Editing a nanobody against a phosphomevalonate dehydratase small subunit-like domain

The target is a phosphomevalonate dehydratase small subunit-like domain-containing protein from Thermoprotei.

Target sequence: MVIKYRIRTIVEGDVEGKGLVINQAVSFLGDLDPKNGVLLGKYLVKDLILFIPYGKGSTVGSYVIYGLKKYGNSPKAIVMSSADAVTITGCILADIPLFDGLPIEFFKKERMIERVRIKDNICEVFE

Starting nanobody, numbered sequentially along the chain: EVQLVESGGGLVQAGGSLRLSCVASGITIRNSQMAWYRQPPGNERDWVATIYRDSTVYADSVKGRFTVSRDNAKNTLYLQMNSLEPEDTATYYCWDLDRDIWGQGTLVTVSS

Co-folded model of the target and the binder:
Amino acid sequence: MVIKYRIRTIVEGDVEGKGLVINQAVSFLGDLDPKNGVLLGKYLVKDLILFIPYGKGSTVGSYVIYGLKKYGNSPKAIVMSSADAVTITGCILADIPLFDGLPIEFFKKERMIERVRIKDNICEVFE
Amino acid sequence: EVQLVESGGGLVQAGGSLRLSCVASGITIRNSQMAWYRQPPGNERDWVATIYRDSTVYADSVKGRFTVSRDNAKNTLYLQMNSLEPEDTATYYCWDLDRDIWGQGTLVTVSS
């Protein structure tokens, strides 16, 4: 089944790949290890399209996001319900495609999505 | 039908070693994010390790003692457990995160 969502492009990039959906706000300083590419102490994010409802916490989180690029552990993209300034700044610096505008209900369950395609302000979710 | 089947559990003395296997059928696990969890008696499931492609991450309690690996030709995930302690006693489960499928578990008992 495919569901199409209209999204807002903040940092450009057409992407396709597997998705990882996180069902809680992420503190990039506290929850992301950019050197090893680990989120929440257990998820490897490299080459995934990462769905996070919100960012939270310290303004230095943008440096942590930039660290993903520095260590070669960037996700293919980040997609949010509403992007915050820290995430936006980090993704600009890291050249990580960034989008928001997904309904909060999308994030109700932590899960893996087999295929996601993002193009022309549309996020297609195959699950 | 997609299944994960763990094996290799048993009774082992403290300080010993054990290798667990998780055989996948009906799917290819090559590109899945795979994990090991364990459930000590009377407790919740605890995360042990995750593997995705060539990257691995381990819980602090098992670092240096446990090694996760994957044999794509055999479609099998392994957990090599060394220097076992009584606190490692648990039912061990494998999990395919991509498909949200769990195995039925294999019991490991570590005696003093």

All structures and binding effects described here are inferred by computation, not observed in experiments.

Step 1. The edit V57A, in the binder's CDR2, improves predicted binding. With Val57 the nanobody has no reliable placement on the target, whereas with Ala57 it settles into one, and the alanine rests against target Val38 and Leu44. A methyl group may fit beside these hydrophobic residues more easily than a branched side chain does. The variant becomes the running best.

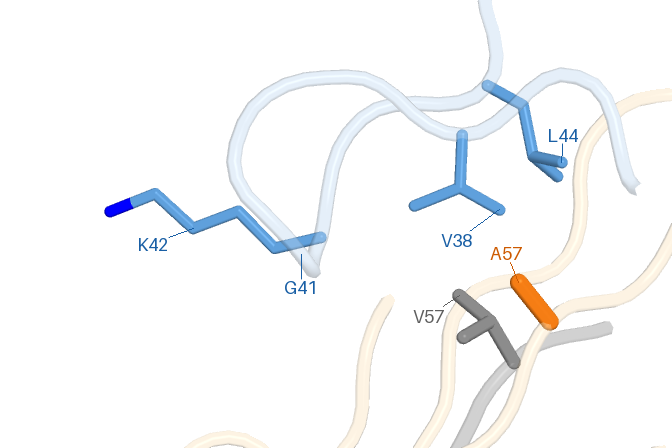
V57A beside target Val38, Gly41, Lys42 and Leu44, with the old side chain gray, the new one orange and target residues blue. Dashes in these pictures mark polar contacts in a single prediction; some don't hold up in repeat predictions, and the text doesn't count them.

Step 2. With Q33D in CDR1, predicted affinity falls sharply. Binder Gln33 hydrogen-bonds to the backbone of target Leu44 and also lies against that residue, but the Asp33 variant cannot be placed with confidence. Aspartate is one carbon shorter, negatively charged and normally unable to donate a hydrogen bond, so it is probably a poor substitute for the amide. Gln33 stays.

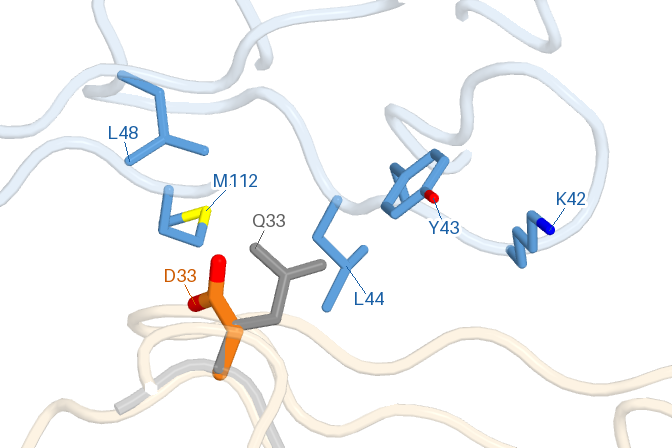
Q33D laid onto the earlier design's pose, with target Lys42, Tyr43, Leu44, Leu48 and Met112.

Step 3. The CDR2 edit I51Y is predicted to be deleterious. Isoleucine and tyrosine alike only graze target Leu44, so the contacts do not explain the loss. This position usually faces into a nanobody's core, where a larger ring might disturb the loop's support. The running best keeps Ile51.

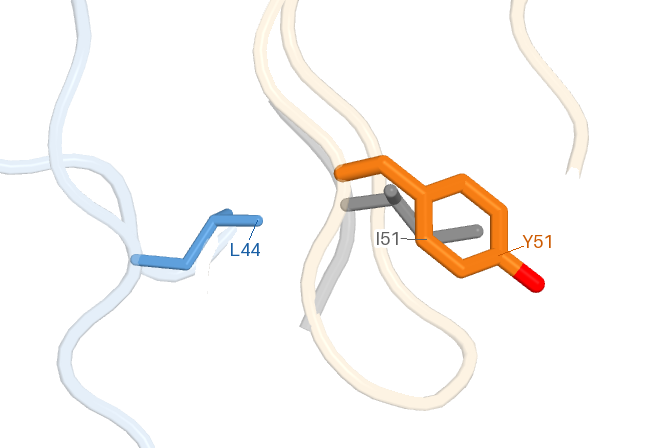
I51Y with target Leu44.

Step 4. T50Y, also in CDR2, greatly reduces predicted binding. Binder Thr50 forms a hydrogen bond to the backbone of target Lys42 and sits against Leu44, while the tyrosine variant has no dependable pose. Both side chains carry a hydroxyl, but tyrosine holds it at the far end of a ring, which is probably too bulky so close to the target's main chain. The edit is discarded.

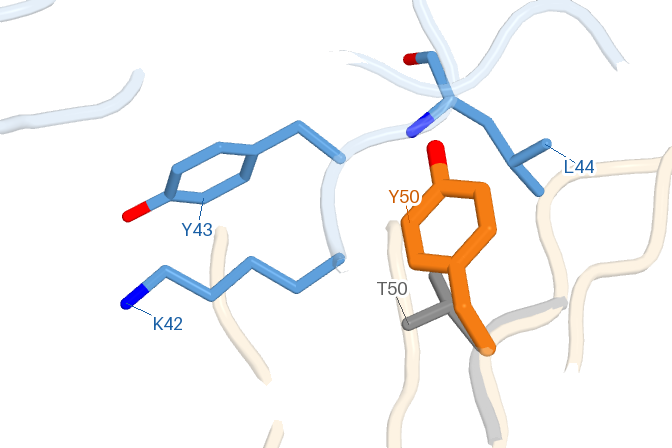
T50Y superimposed on the earlier design's pose, with target Lys42, Tyr43 and Leu44.

Step 5. After N31D in CDR1, predicted binding is essentially unchanged. The binder's residue 31 keeps its backbone hydrogen bond to target Lys18, and the aspartate adds a salt bridge to that lysine. Elsewhere, binder Asp98 no longer lies close to the like charge of target Glu114. Both changes look favorable, but charged groups pay for giving up water, which may cancel the gain. The running best retains Asn31.

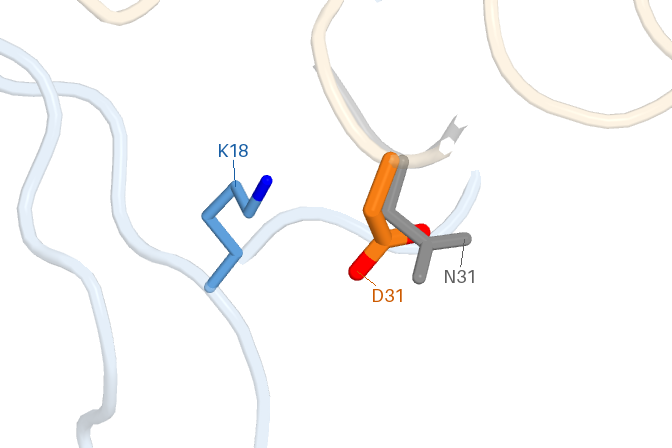
N31D with target Lys18.

Step 6. The CDR2 edit T50S is predicted to be roughly neutral. Serine preserves both the hydrogen bond to the backbone of target Lys42 and the contact with Leu44. Taken with step 4, this suggests that the site needs a hydroxyl on a short side chain, and that threonine's methyl group adds little. Thr50 remains in place.

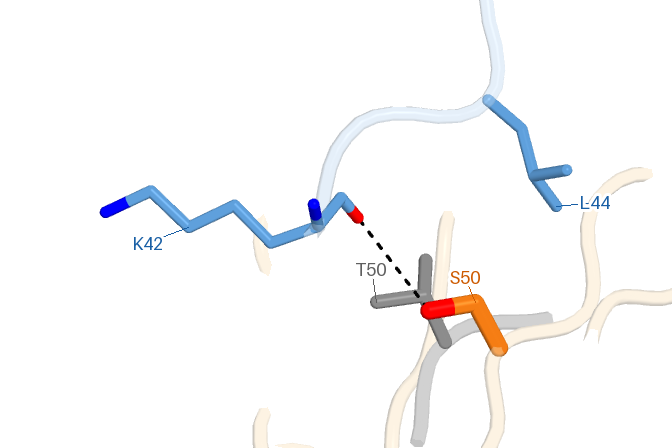
T50S with target Lys42 and Leu44.

Step 7. Predicted affinity falls with Y52F in CDR2. Binder Tyr52 lies against target Leu44 and Leu48, and phenylalanine keeps both contacts while also touching Lys18. The tyrosine hydroxyl has no evident hydrogen-bond partner on the target, so the contacts leave its advantage unexplained. An added contact need not mean a better design, and Tyr52 is kept.

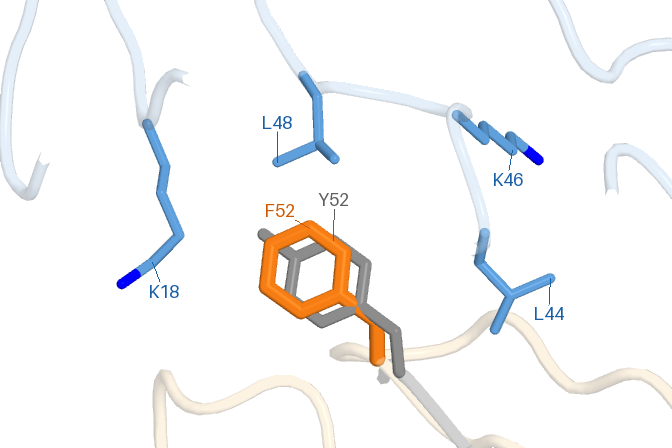
Y52F with target Lys18, Leu44, Lys46 and Leu48.

Step 8. Two CDR3 edits, D98L and D100R, together improve predicted binding. Binder Asp98 forms a salt bridge with target Lys18 and touches Met112, but it also sits near the negative charge of Glu114. Leucine gives up the salt bridge, removes the repulsion and nestles against both Met112 and Glu114. Binder Asp100 has no consistent contact, whereas arginine hydrogen-bonds to the backbone of target Glu110 and lies along Lys109, despite their shared positive charge. Binder Asn31 now also rests on target Lys18, and binder Tyr52 reaches target Met112. Broader nonpolar contact and a new backbone bond plausibly outweigh the lost salt bridge, although neither edit can be credited alone. Both enter the running best.

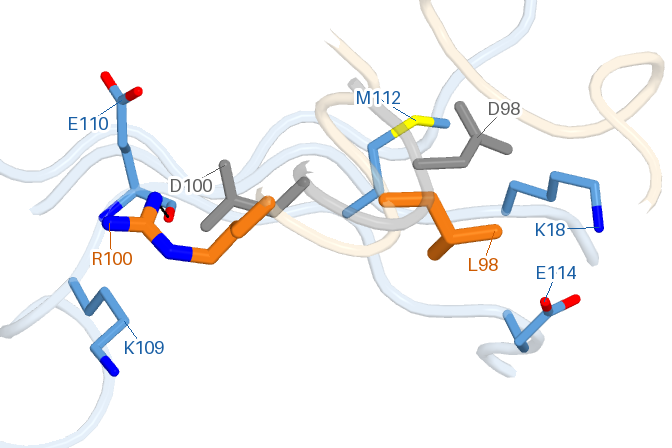
D98L and D100R with target Lys18, Lys109, Glu110, Met112 and Glu114.

Step 9. The CDR2 edit A57P is predicted to be strongly deleterious. In the running best, binder Ala57 touches target Val38, and with proline the complex has no trustworthy arrangement. Proline restricts the backbone and adds a ring, either of which could upset a site where alanine already outperforms valine. Ala57 stays.

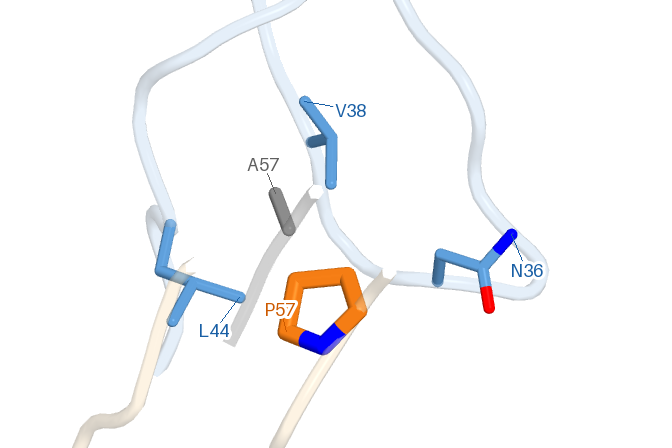
A57P with target Asn36, Val38 and Leu44.

Step 10. With Y52N in CDR2, predicted binding is much reduced. Binder Tyr52 now spans target Leu44, Leu48 and Met112, but the asparagine variant finds no convincing placement. A short polar amide presumably cannot cover this hydrophobic patch. Since phenylalanine costs less in step 7, the ring appears to supply much of tyrosine's value. The edit is dropped.

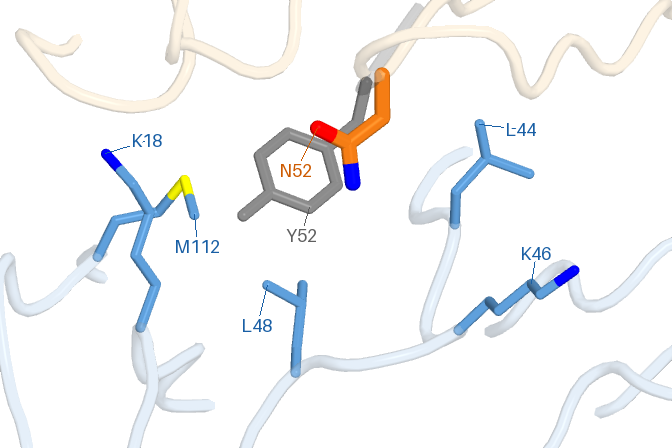
Y52N with target Lys18, Leu44, Lys46, Leu48 and Met112.

Step 11. The variant carrying A57L in CDR2 and L97F in CDR3 is far inferior by the score. Leu57 keeps alanine's contact with target Val38 and adds Lys42. Phe97 still touches target Tyr43 and Met112, but loses leucine's contact with Glu110. Elsewhere, binder Arg100 gains a contact with target Arg111, while binder Asn31, Gln33 and Tyr52 stop packing against target Lys18, Leu44 and Met112, respectively. These scattered losses suggest that added bulk shifts the whole binder, though the blame cannot be assigned to either edit. Neither is carried forward.

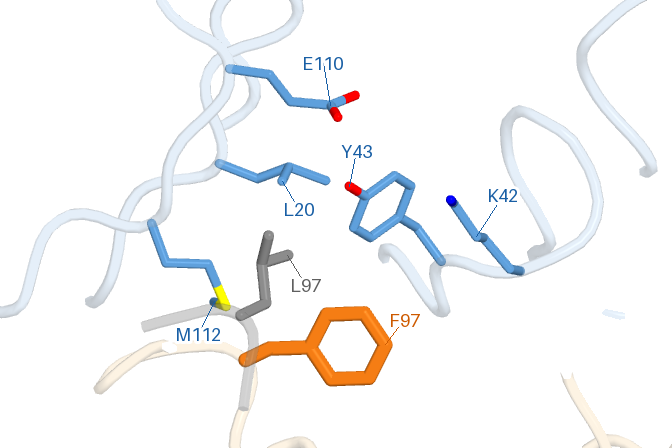
L97F with target Leu20, Lys42, Tyr43, Glu110 and Met112.

Step 12. Predicted affinity falls steeply with R100P in CDR3. Binder Arg100 lies along target Lys109 and bonds to the backbone of Glu110, whereas the proline variant has no well-defined position on the target. Proline lacks arginine's reach, cannot donate a hydrogen bond and may also reshape the loop. Arg100 is retained.

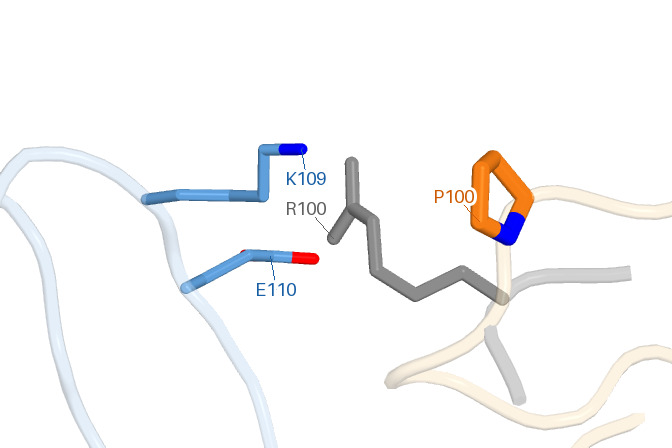
R100P laid onto the earlier design's pose, with target Lys109 and Glu110.

Step 13. T50I in CDR2 is predicted to be highly deleterious, and the modelled pose becomes unreliable. Isoleucine is branched like threonine and might seem suited to target Leu44, but it is larger and has no hydroxyl for the backbone of target Lys42. The three substitutions at this position all point toward a small hydroxyl-bearing residue. The running best keeps Thr50.

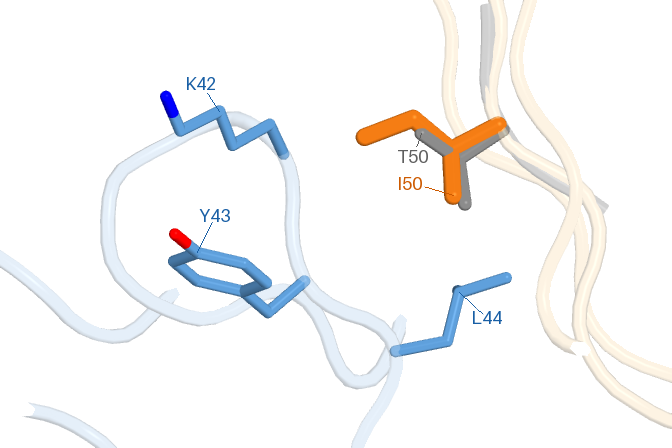
T50I superimposed on the earlier design's pose, with target Lys42, Tyr43 and Leu44.

Step 14. The CDR3 edit R100N reduces predicted binding severely and leaves the binder's placement uncertain. Asparagine avoids the like charge of target Lys109 and can donate hydrogen bonds, but it is probably too short to reproduce arginine's contacts with Lys109 and the Glu110 backbone. Along with step 12, this suggests that reach matters in the present CDR3, although the earlier design with Asp98 and Asp100 holds a pose without it. Arg100 stays.

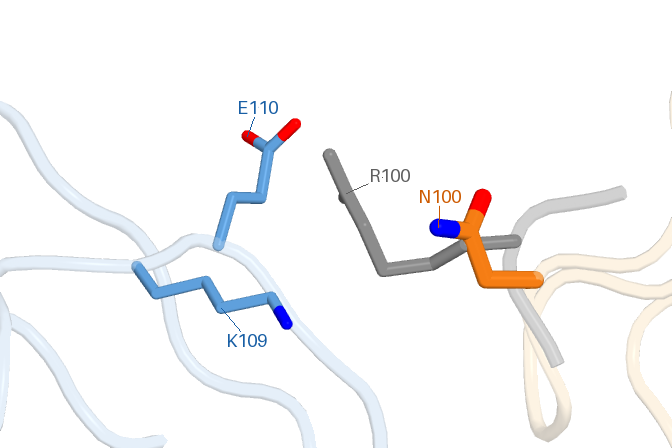
R100N with target Lys109 and Glu110.

Step 15. N31T in CDR1 is predicted to be beneficial. Asparagine and threonine both rest against target Lys18, so the contacts show no clear cause. Threonine's methyl group may suit the hydrocarbon part of the lysine, or its branching may steady the loop. This variant becomes the running best.

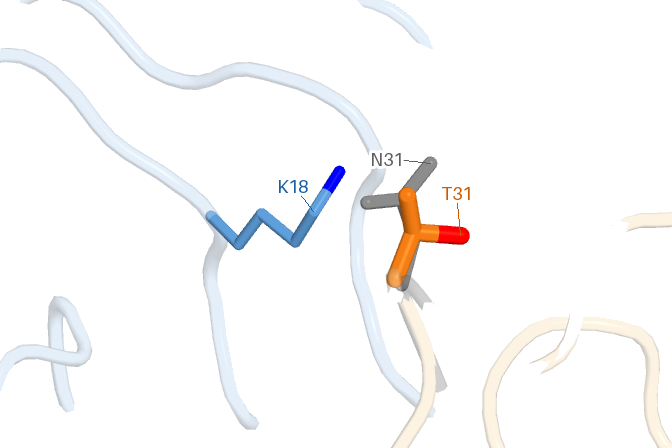
N31T with target Lys18.

Step 16. When Y52F and S55T are made together in CDR2, predicted affinity falls. Phe52 touches target Leu44, Leu48 and Met112 just as tyrosine does, and Thr55 touches Leu44 just as serine does, so the contacts offer no explanation. Y52F alone is unfavorable in step 7 and may account for the loss, but the effect of S55T cannot be separated. Neither edit is kept.

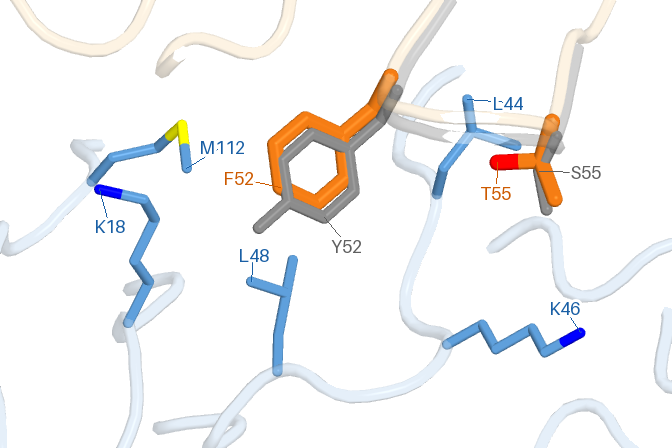
Y52F and S55T with target Lys18, Leu44, Lys46, Leu48 and Met112.

The best design overall comes from step 15 and carries N31T, V57A, D98L and D100R. It is far superior to the starting nanobody by the score, although its predicted interface is only moderately confident.

Final sequence: EVQLVESGGGLVQAGGSLRLSCVASGITIRTSQMAWYRQPPGNERDWVATIYRDSTAYADSVKGRFTVSRDNAKNTLYLQMNSLEPEDTATYYCWDLLRRIWGQGTLVTVSS

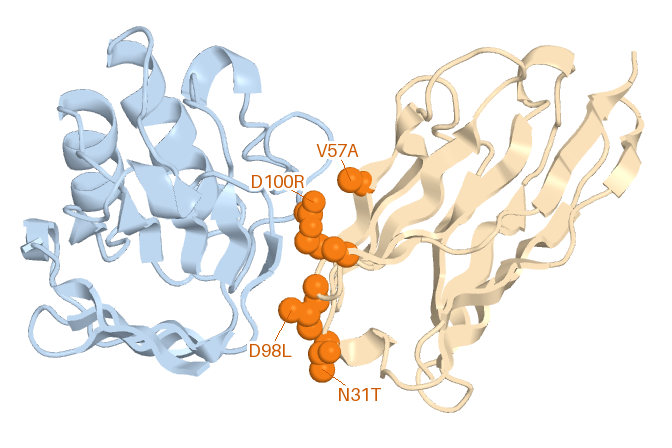
The whole final complex, with the target pale blue, the binder pale orange and side chains that differ from the start shown as orange spheres.

On this target, the predictions favor a binder that combines nonpolar packing with hydrogen bonds to exposed backbone. Around the target loop from Val38 to Leu48, they favor glutamine at binder position 33 to bond with the Leu44 backbone, threonine or serine at 50 to bond with the Lys42 backbone, tyrosine at 52 to cover Leu44, Leu48 and Met112, and a small alanine at 57 beside Val38. Binder Ser55 adds contact with target Leu44, and framework Trp47, which no step tests, rests on target Gly41 and Lys42.

In CDR3, the favored arrangement has Leu97 against target Tyr43, Arg111 and Met112, Leu98 against Met112 and Glu114, and a long Arg100 reaching Lys109 and the Glu110 backbone. In CDR1, threonine is preferred at 31, where a salt bridge to target Lys18 brings no predicted gain. The predictions argue against aspartate at 33, larger side chains at 50 and 51, phenylalanine or asparagine at 52, valine or proline at 57, enlarging 57 and 97 together, and proline or asparagine at 100.